Client: What is the target, and what is known about how anything binds it?

Consultant: The target is an RNA ligase domain-containing protein from bacteria; RNA ligases join RNA strands. No laboratory measurements lie behind this discussion: the structures and the binding outcomes alike are computed predictions.

Client: These are the sequences I'm starting from.
Target sequence: MKKMPTLFVREFEANHKIIIHNEVTSSCEWVLNGDGIATEKIDGACCAIFDGRYWRRYDAKRGKPIPENAVLCQPEADAVTGHLPCWVPVTTNPADKWYLEALQNSNISLTDDGTYEAVGPHFQSNPYNHDKDIIVKHGSIILDLPDRSFEGIREFLNTHYIEGIVFHRGNGEMCKIKRSDFGFPWMNSKR
Starting binder, 64 residues: QNEGFDRYVERFLEQNGLKTVQEVRDYLDEDLTLDEAEKFLDYSGTDFEKVKKLVIKFFKKNLQ
What does the site look like?

Consultant: It is mostly polar and charged. Target strands supply Arg10, His16 and Lys178, and loops supply Lys3, Lys41, Asp43, Lys61 and Glu163. Two more loops, around Pro121 to Asn129 and Trp186 to Ser189, offer exposed backbone and small polar side chains. In the starting model, the binder's helix 1 lies along the 121–126 loop through Arg7, Tyr8 and Arg11. Helix 2 places Tyr27 on target Lys61. Helix 3 carries most of the charge pairing: Glu38 with target Arg10 and Lys178, Lys39 with Asp43 and Glu163, and Asp42 with Lys178. Tyr43, also on helix 3, reaches target Asp43, Ser125 and Met187.

Client: The first trial puts lysine in place of Gly4, on helix 1. Which better describes this variant: a stronger binder than the parent, or a weaker one?

Consultant: A stronger binder, by prediction, so it becomes the new parent. Gly4 has no side chain and only grazes target Ser125. Lys4 hydrogen-bonds to the backbone of Ser125 and Asn126, bonds to Asn129, and packs against Ser125 and Met187. Arg7 gives up its bond to the Ser125 backbone. The likely reason is that a long polar side chain fills a gap glycine leaves empty.

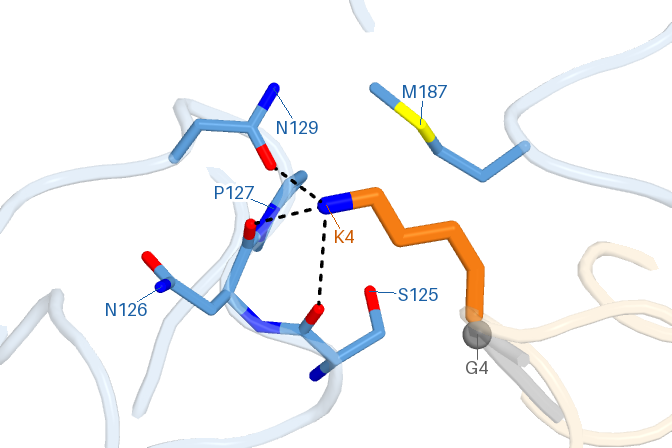
Lysine in place of Gly4, with the old residue gray, the new side chain orange, and target Ser125, Asn126, Pro127, Asn129 and Met187 blue. Only one of the repeated predictions is pictured each time, with dashes for its possible hydrogen bonds; the discussion ignores those that don't recur across predictions.

Client: Next is leucine in place of Thr46, in a loop. Would you classify its effect on affinity as enhancing, neutral or detrimental?

Consultant: Neutral, as predicted, and the parent stays. Thr46 has no lasting contact with the target, and Leu46 only grazes target Lys190. Arg7 loses its packing on Asn126, at no visible cost. A greasy side chain probably gains little beside a charged lysine.

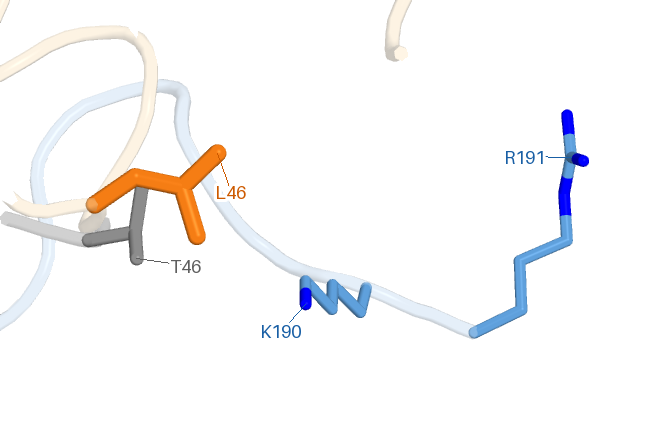
Leucine in place of Thr46, near target Lys190 and Arg191.

Client: Then lysine in place of Arg11, on helix 1. Is that variant worth pursuing for binding?

Consultant: No, it is predicted to bind far worse, and the parent stays. Arg11 packs on target His122 and Gln124. With Lys11 the model settles on no reliable pose, so its new contacts can't be read. Both residues are positively charged, so charge alone evidently isn't what counts here.

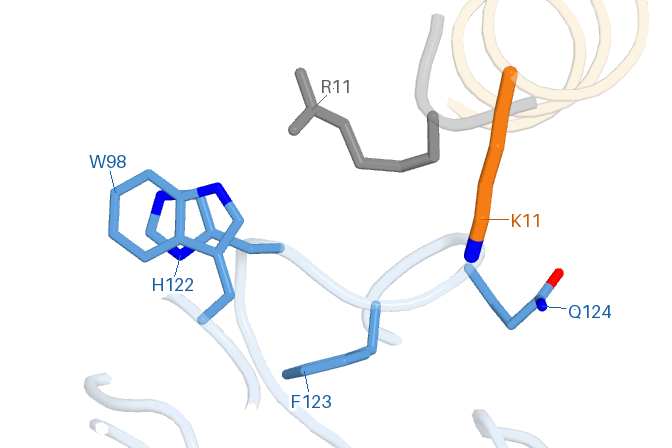
Lysine in place of Arg11, near target Trp98, His122, Phe123 and Gln124.

Client: On helix 2, aspartate in place of Tyr27. Which bin: stronger binder, weaker binder or no change?

Consultant: Weaker binder, by a large predicted margin; the parent is kept. Tyr27 both packs on target Lys61 and hydrogen-bonds to it. Asp27 could in principle attract that lysine by charge, but it lacks the aromatic ring, and no dependable pose emerges. The ring's packing surface probably matters.

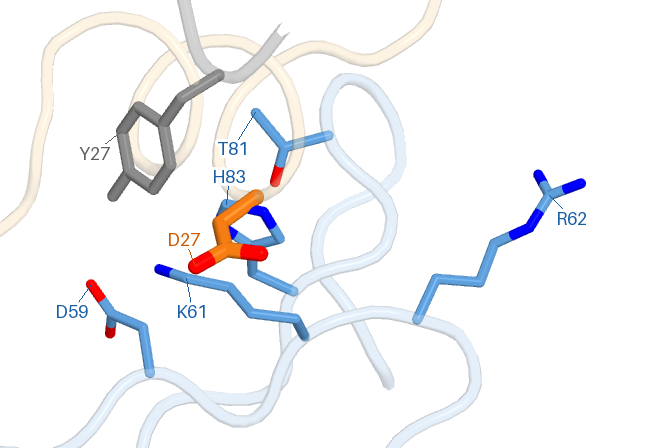
Aspartate in place of Tyr27, laid onto the earlier design's pose, near target Asp59, Lys61, Arg62, Thr81 and His83.

Client: Back to position 4, with glutamate in place of Lys4. Were the binder to carry it, how would it fare against the parent?

Consultant: Likely far worse, on the predictions, so Lys4 remains. Glu4 still packs on target Met187 and gains a bond to Ser189, but the bonds to Ser125, Asn126 and Asn129 disappear. Arg7 regains its bond to the Ser125 backbone and loses its packing on Asn126, while Tyr27 loses its bond to Lys61. Reversing the charge seems to forfeit what lysine provides.

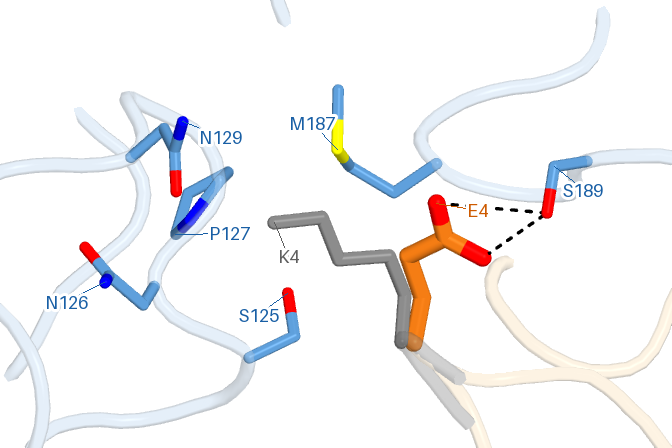
Glutamate in place of Lys4, near target Ser125, Asn126, Pro127, Asn129, Met187 and Ser189.

Client: On helix 3, leucine in place of Tyr43: a stronger binder than the parent, or a weaker one?

Consultant: A much weaker one, according to the model, and the parent stands. The binder's Tyr43 hydrogen-bonds to the target's Asp43 and Ser125 and packs on Ser125 and Met187. Leucine is greasy too, but has no hydroxyl with which to make those bonds. That probably contributes, though the variant's pose is too uncertain to show what replaces them.

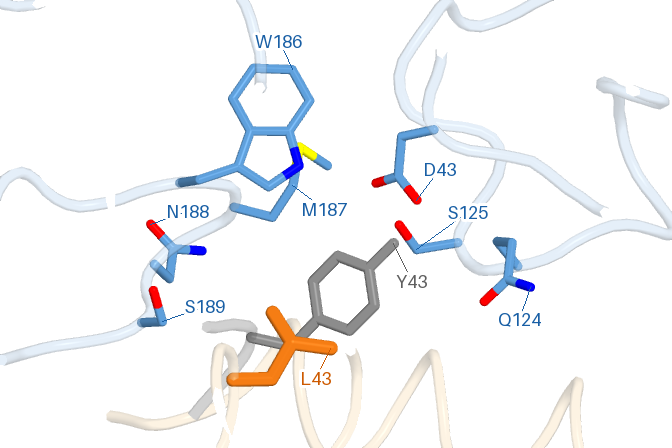
Leucine in place of the binder's Tyr43, near target Asp43, Gln124, Ser125, Trp186, Met187, Asn188 and Ser189.

Client: The neighboring mutation is arginine in place of Ser44. Enhancing, neutral or detrimental?

Consultant: Detrimental, and strongly so in the predictions; the parent stays. Both Ser44 and Arg44 merely brush target Asn188. Elsewhere Asn2 loses its packing on Asn188 and Arg7 its packing on Asn126, while Phe48 gains contact with Asn15. Those small shifts don't really explain so large a drop.

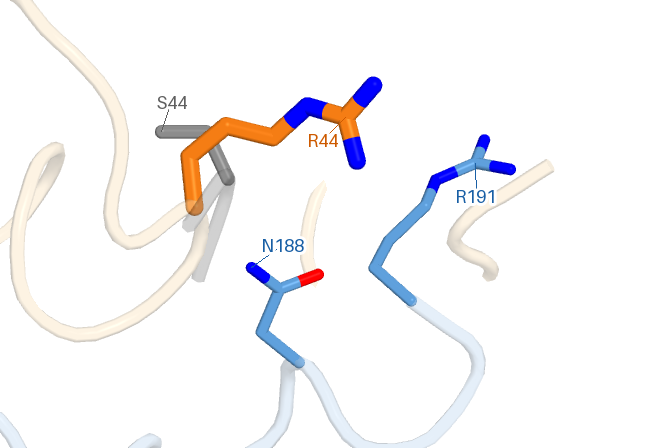
Arginine in place of Ser44, near target Asn188 and Arg191.

Client: Now isoleucine in place of Arg7, on helix 1. Is it worth pursuing for binding?

Consultant: Yes, it is predicted to bind better, and it joins Lys4 in the new parent. Arg7 hydrogen-bonds to the backbone of target Pro121 and packs on Ser125 and Asn126; Ile7 keeps only the packing on Ser125. The contact list gets shorter, so it doesn't explain the gain. One possibility is that an uncharged side chain gives up less when it leaves water.

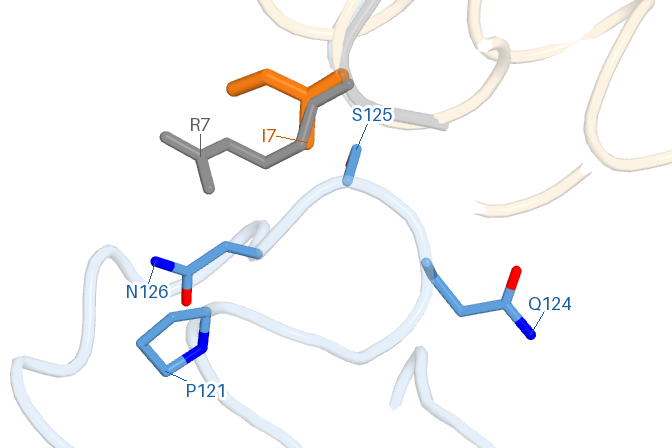
Isoleucine in place of Arg7, near target Pro121, Gln124, Ser125 and Asn126.

Client: On helix 3, isoleucine in place of Leu41. Stronger binder, weaker binder or no change?

Consultant: Weaker binder, with a large predicted loss, so Leu41 is retained. Both side chains pack on target His16. The one recorded loss is elsewhere: the hydrogen bond from Asp31's backbone to His83. The two residues are equally greasy and differ only in shape, and the contacts don't account for the size of the effect.

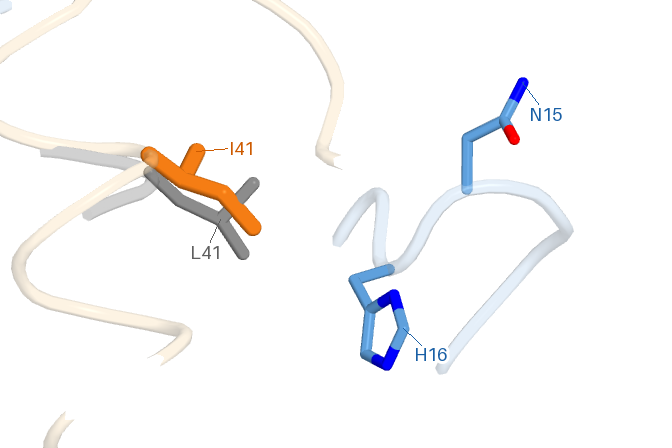
Isoleucine in place of Leu41, near target Asn15 and His16.

Client: Also on helix 3, arginine in place of Glu38. How would a binder carrying it compare with the parent?

Consultant: Likely far worse, as modelled, and the parent is unchanged. Glu38 forms salt bridges with target Arg10 and Lys178. Arg38 would set positive charge against positive charge, and no trustworthy pose results. Repulsion is the natural inference.

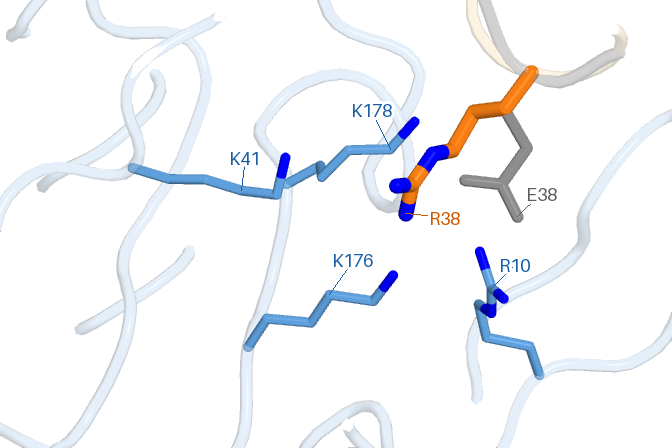
Arginine in place of Glu38, laid onto the earlier design's pose, near target Arg10, Lys41, Lys176 and Lys178.

Client: Position 11 again, this time asparagine in place of Arg11. A stronger binder than the parent, or a weaker one?

Consultant: A stronger one, by prediction, and it is carried forward with Lys4 and Ile7. Arg11 packs on target His122. Asn11 keeps that packing and adds hydrogen bonds to the backbone of Pro121 and Gln124. Glu14 also gains a bond to Trp98, while Asp31's backbone bond to His83 and Asp47's packing on Asn15 are lost. A short polar side chain appears to suit this exposed backbone.

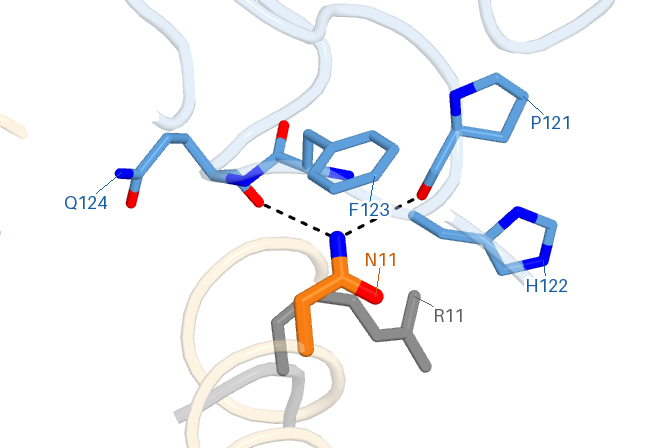
Asparagine in place of Arg11, near target Pro121, His122, Phe123 and Gln124.

Client: On helix 4, glutamate in place of the binder's own Lys61. Enhancing, neutral or detrimental?

Consultant: Neutral, on the predictions; the parent stays. Neither side chain has a lasting contact with the target, so even a reversed charge probably has little to act on.

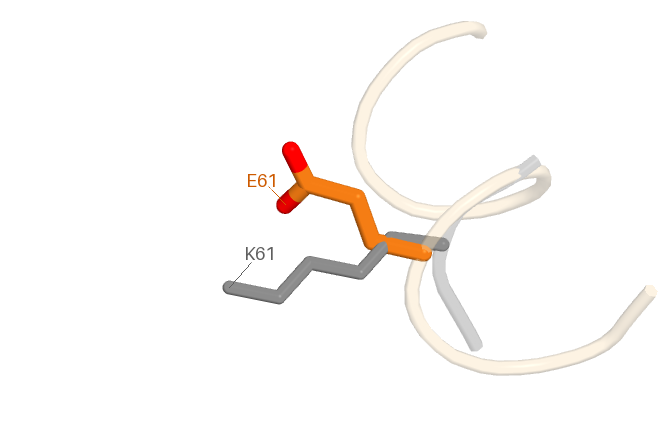
Glutamate in place of the binder's Lys61, with no target residue close enough to draw.

Client: Also on helix 4, glutamine in place of Phe48. Worth pursuing?

Consultant: Not for binding, which is predicted to be unchanged, so the parent is kept. Phe48 only skims target Asn15 and His16, and Gln48 only skims His16. With so little contact at stake, swapping an aromatic for a polar residue likely costs little.

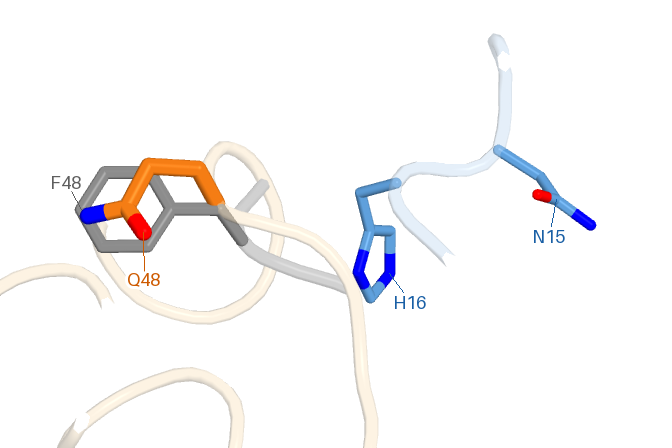
Glutamine in place of Phe48, near target Asn15 and His16.

Client: On helix 3, isoleucine in place of Ala37. Which bin does that go in?

Consultant: No change, as computed, and Ala37 stays. The small alanine packs on target His16, whereas the bulkier Ile37 shows no steady contact. Losing that touch makes no predicted difference, so it probably contributes little.

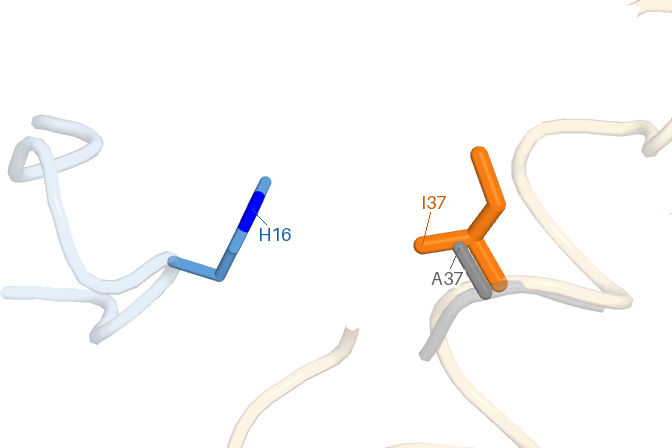
Isoleucine in place of Ala37, near target His16.

Client: On helix 1, isoleucine in place of Leu13. How would it fare relative to the parent?

Consultant: Likely on par, by prediction, and the parent remains. Neither residue touches the target steadily, and one greasy side chain replaces another, which fits a flat result.

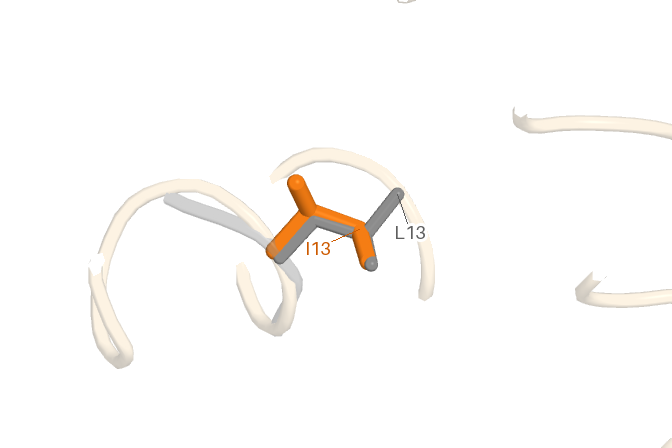
Isoleucine in place of Leu13, with no target residue close enough to draw.

Client: And isoleucine in place of Asp29, on helix 2: stronger or weaker than the parent?

Consultant: Neither; it is predicted to bind equivalently, and the parent is unchanged. Position 29 has no steady target contact before or after, so removing its negative charge probably takes nothing from the interface.

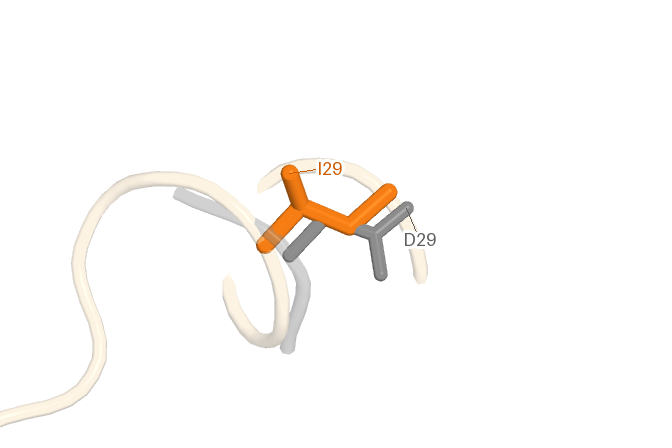
Isoleucine in place of Asp29, with no target residue close enough to draw.

Client: At position 11 once more, threonine in place of Asn11. Enhancing, neutral or detrimental?

Consultant: Detrimental, in the predictions, and Asn11 is retained. Thr11 still packs on target His122 and bonds to the Gln124 backbone, but the bond to the Pro121 backbone is gone. Losing that bond is the likeliest reason.

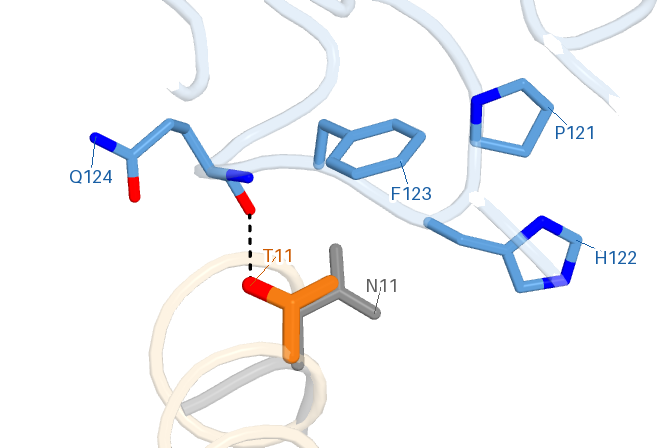
Threonine in place of Asn11, near target Pro121, His122, Phe123 and Gln124.

Client: So which design is best overall?

Consultant: The one carrying Lys4, Ile7 and Asn11, predicted to bind far better than the starting binder.
Best design: QNEKFDIYVENFLEQNGLKTVQEVRDYLDEDLTLDEAEKFLDYSGTDFEKVKKLVIKFFKKNLQ

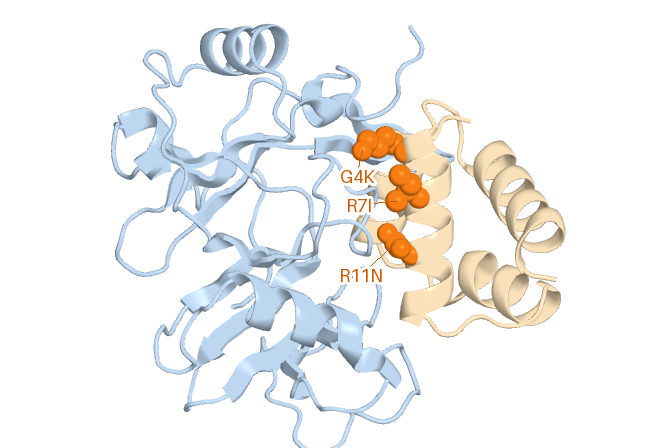
The whole complex, with the target pale blue, the binder pale orange, and the side chains at positions 4, 7 and 11 as orange spheres.

Client: What does this target want from a binder?

Consultant: Along the 121–129 loop, the predictions favor side chains that hydrogen-bond to exposed backbone. Position 4 wants lysine; glycine is weaker and glutamate much weaker. Position 11 wants asparagine: threonine and arginine each fall short of it, and lysine does badly in an earlier parent. Position 7 favors isoleucine over arginine, for reasons the contacts leave open.

Against target Lys61, position 27 favors tyrosine over aspartate. Position 43 favors tyrosine over leucine, plausibly because it combines an aromatic ring with a hydroxyl. Position 38 needs a negative charge facing Arg10 and Lys178, so avoid arginine there. Lys39 and Asp42 also pair with opposite charges on the target, but no mutation tests them. Keep Leu41, and keep arginine out of position 44, although neither preference is well explained.

Positions 13, 29, 37, 46, 48 and 61 tolerate the single change tried at each, so the predictions favor spending effort elsewhere.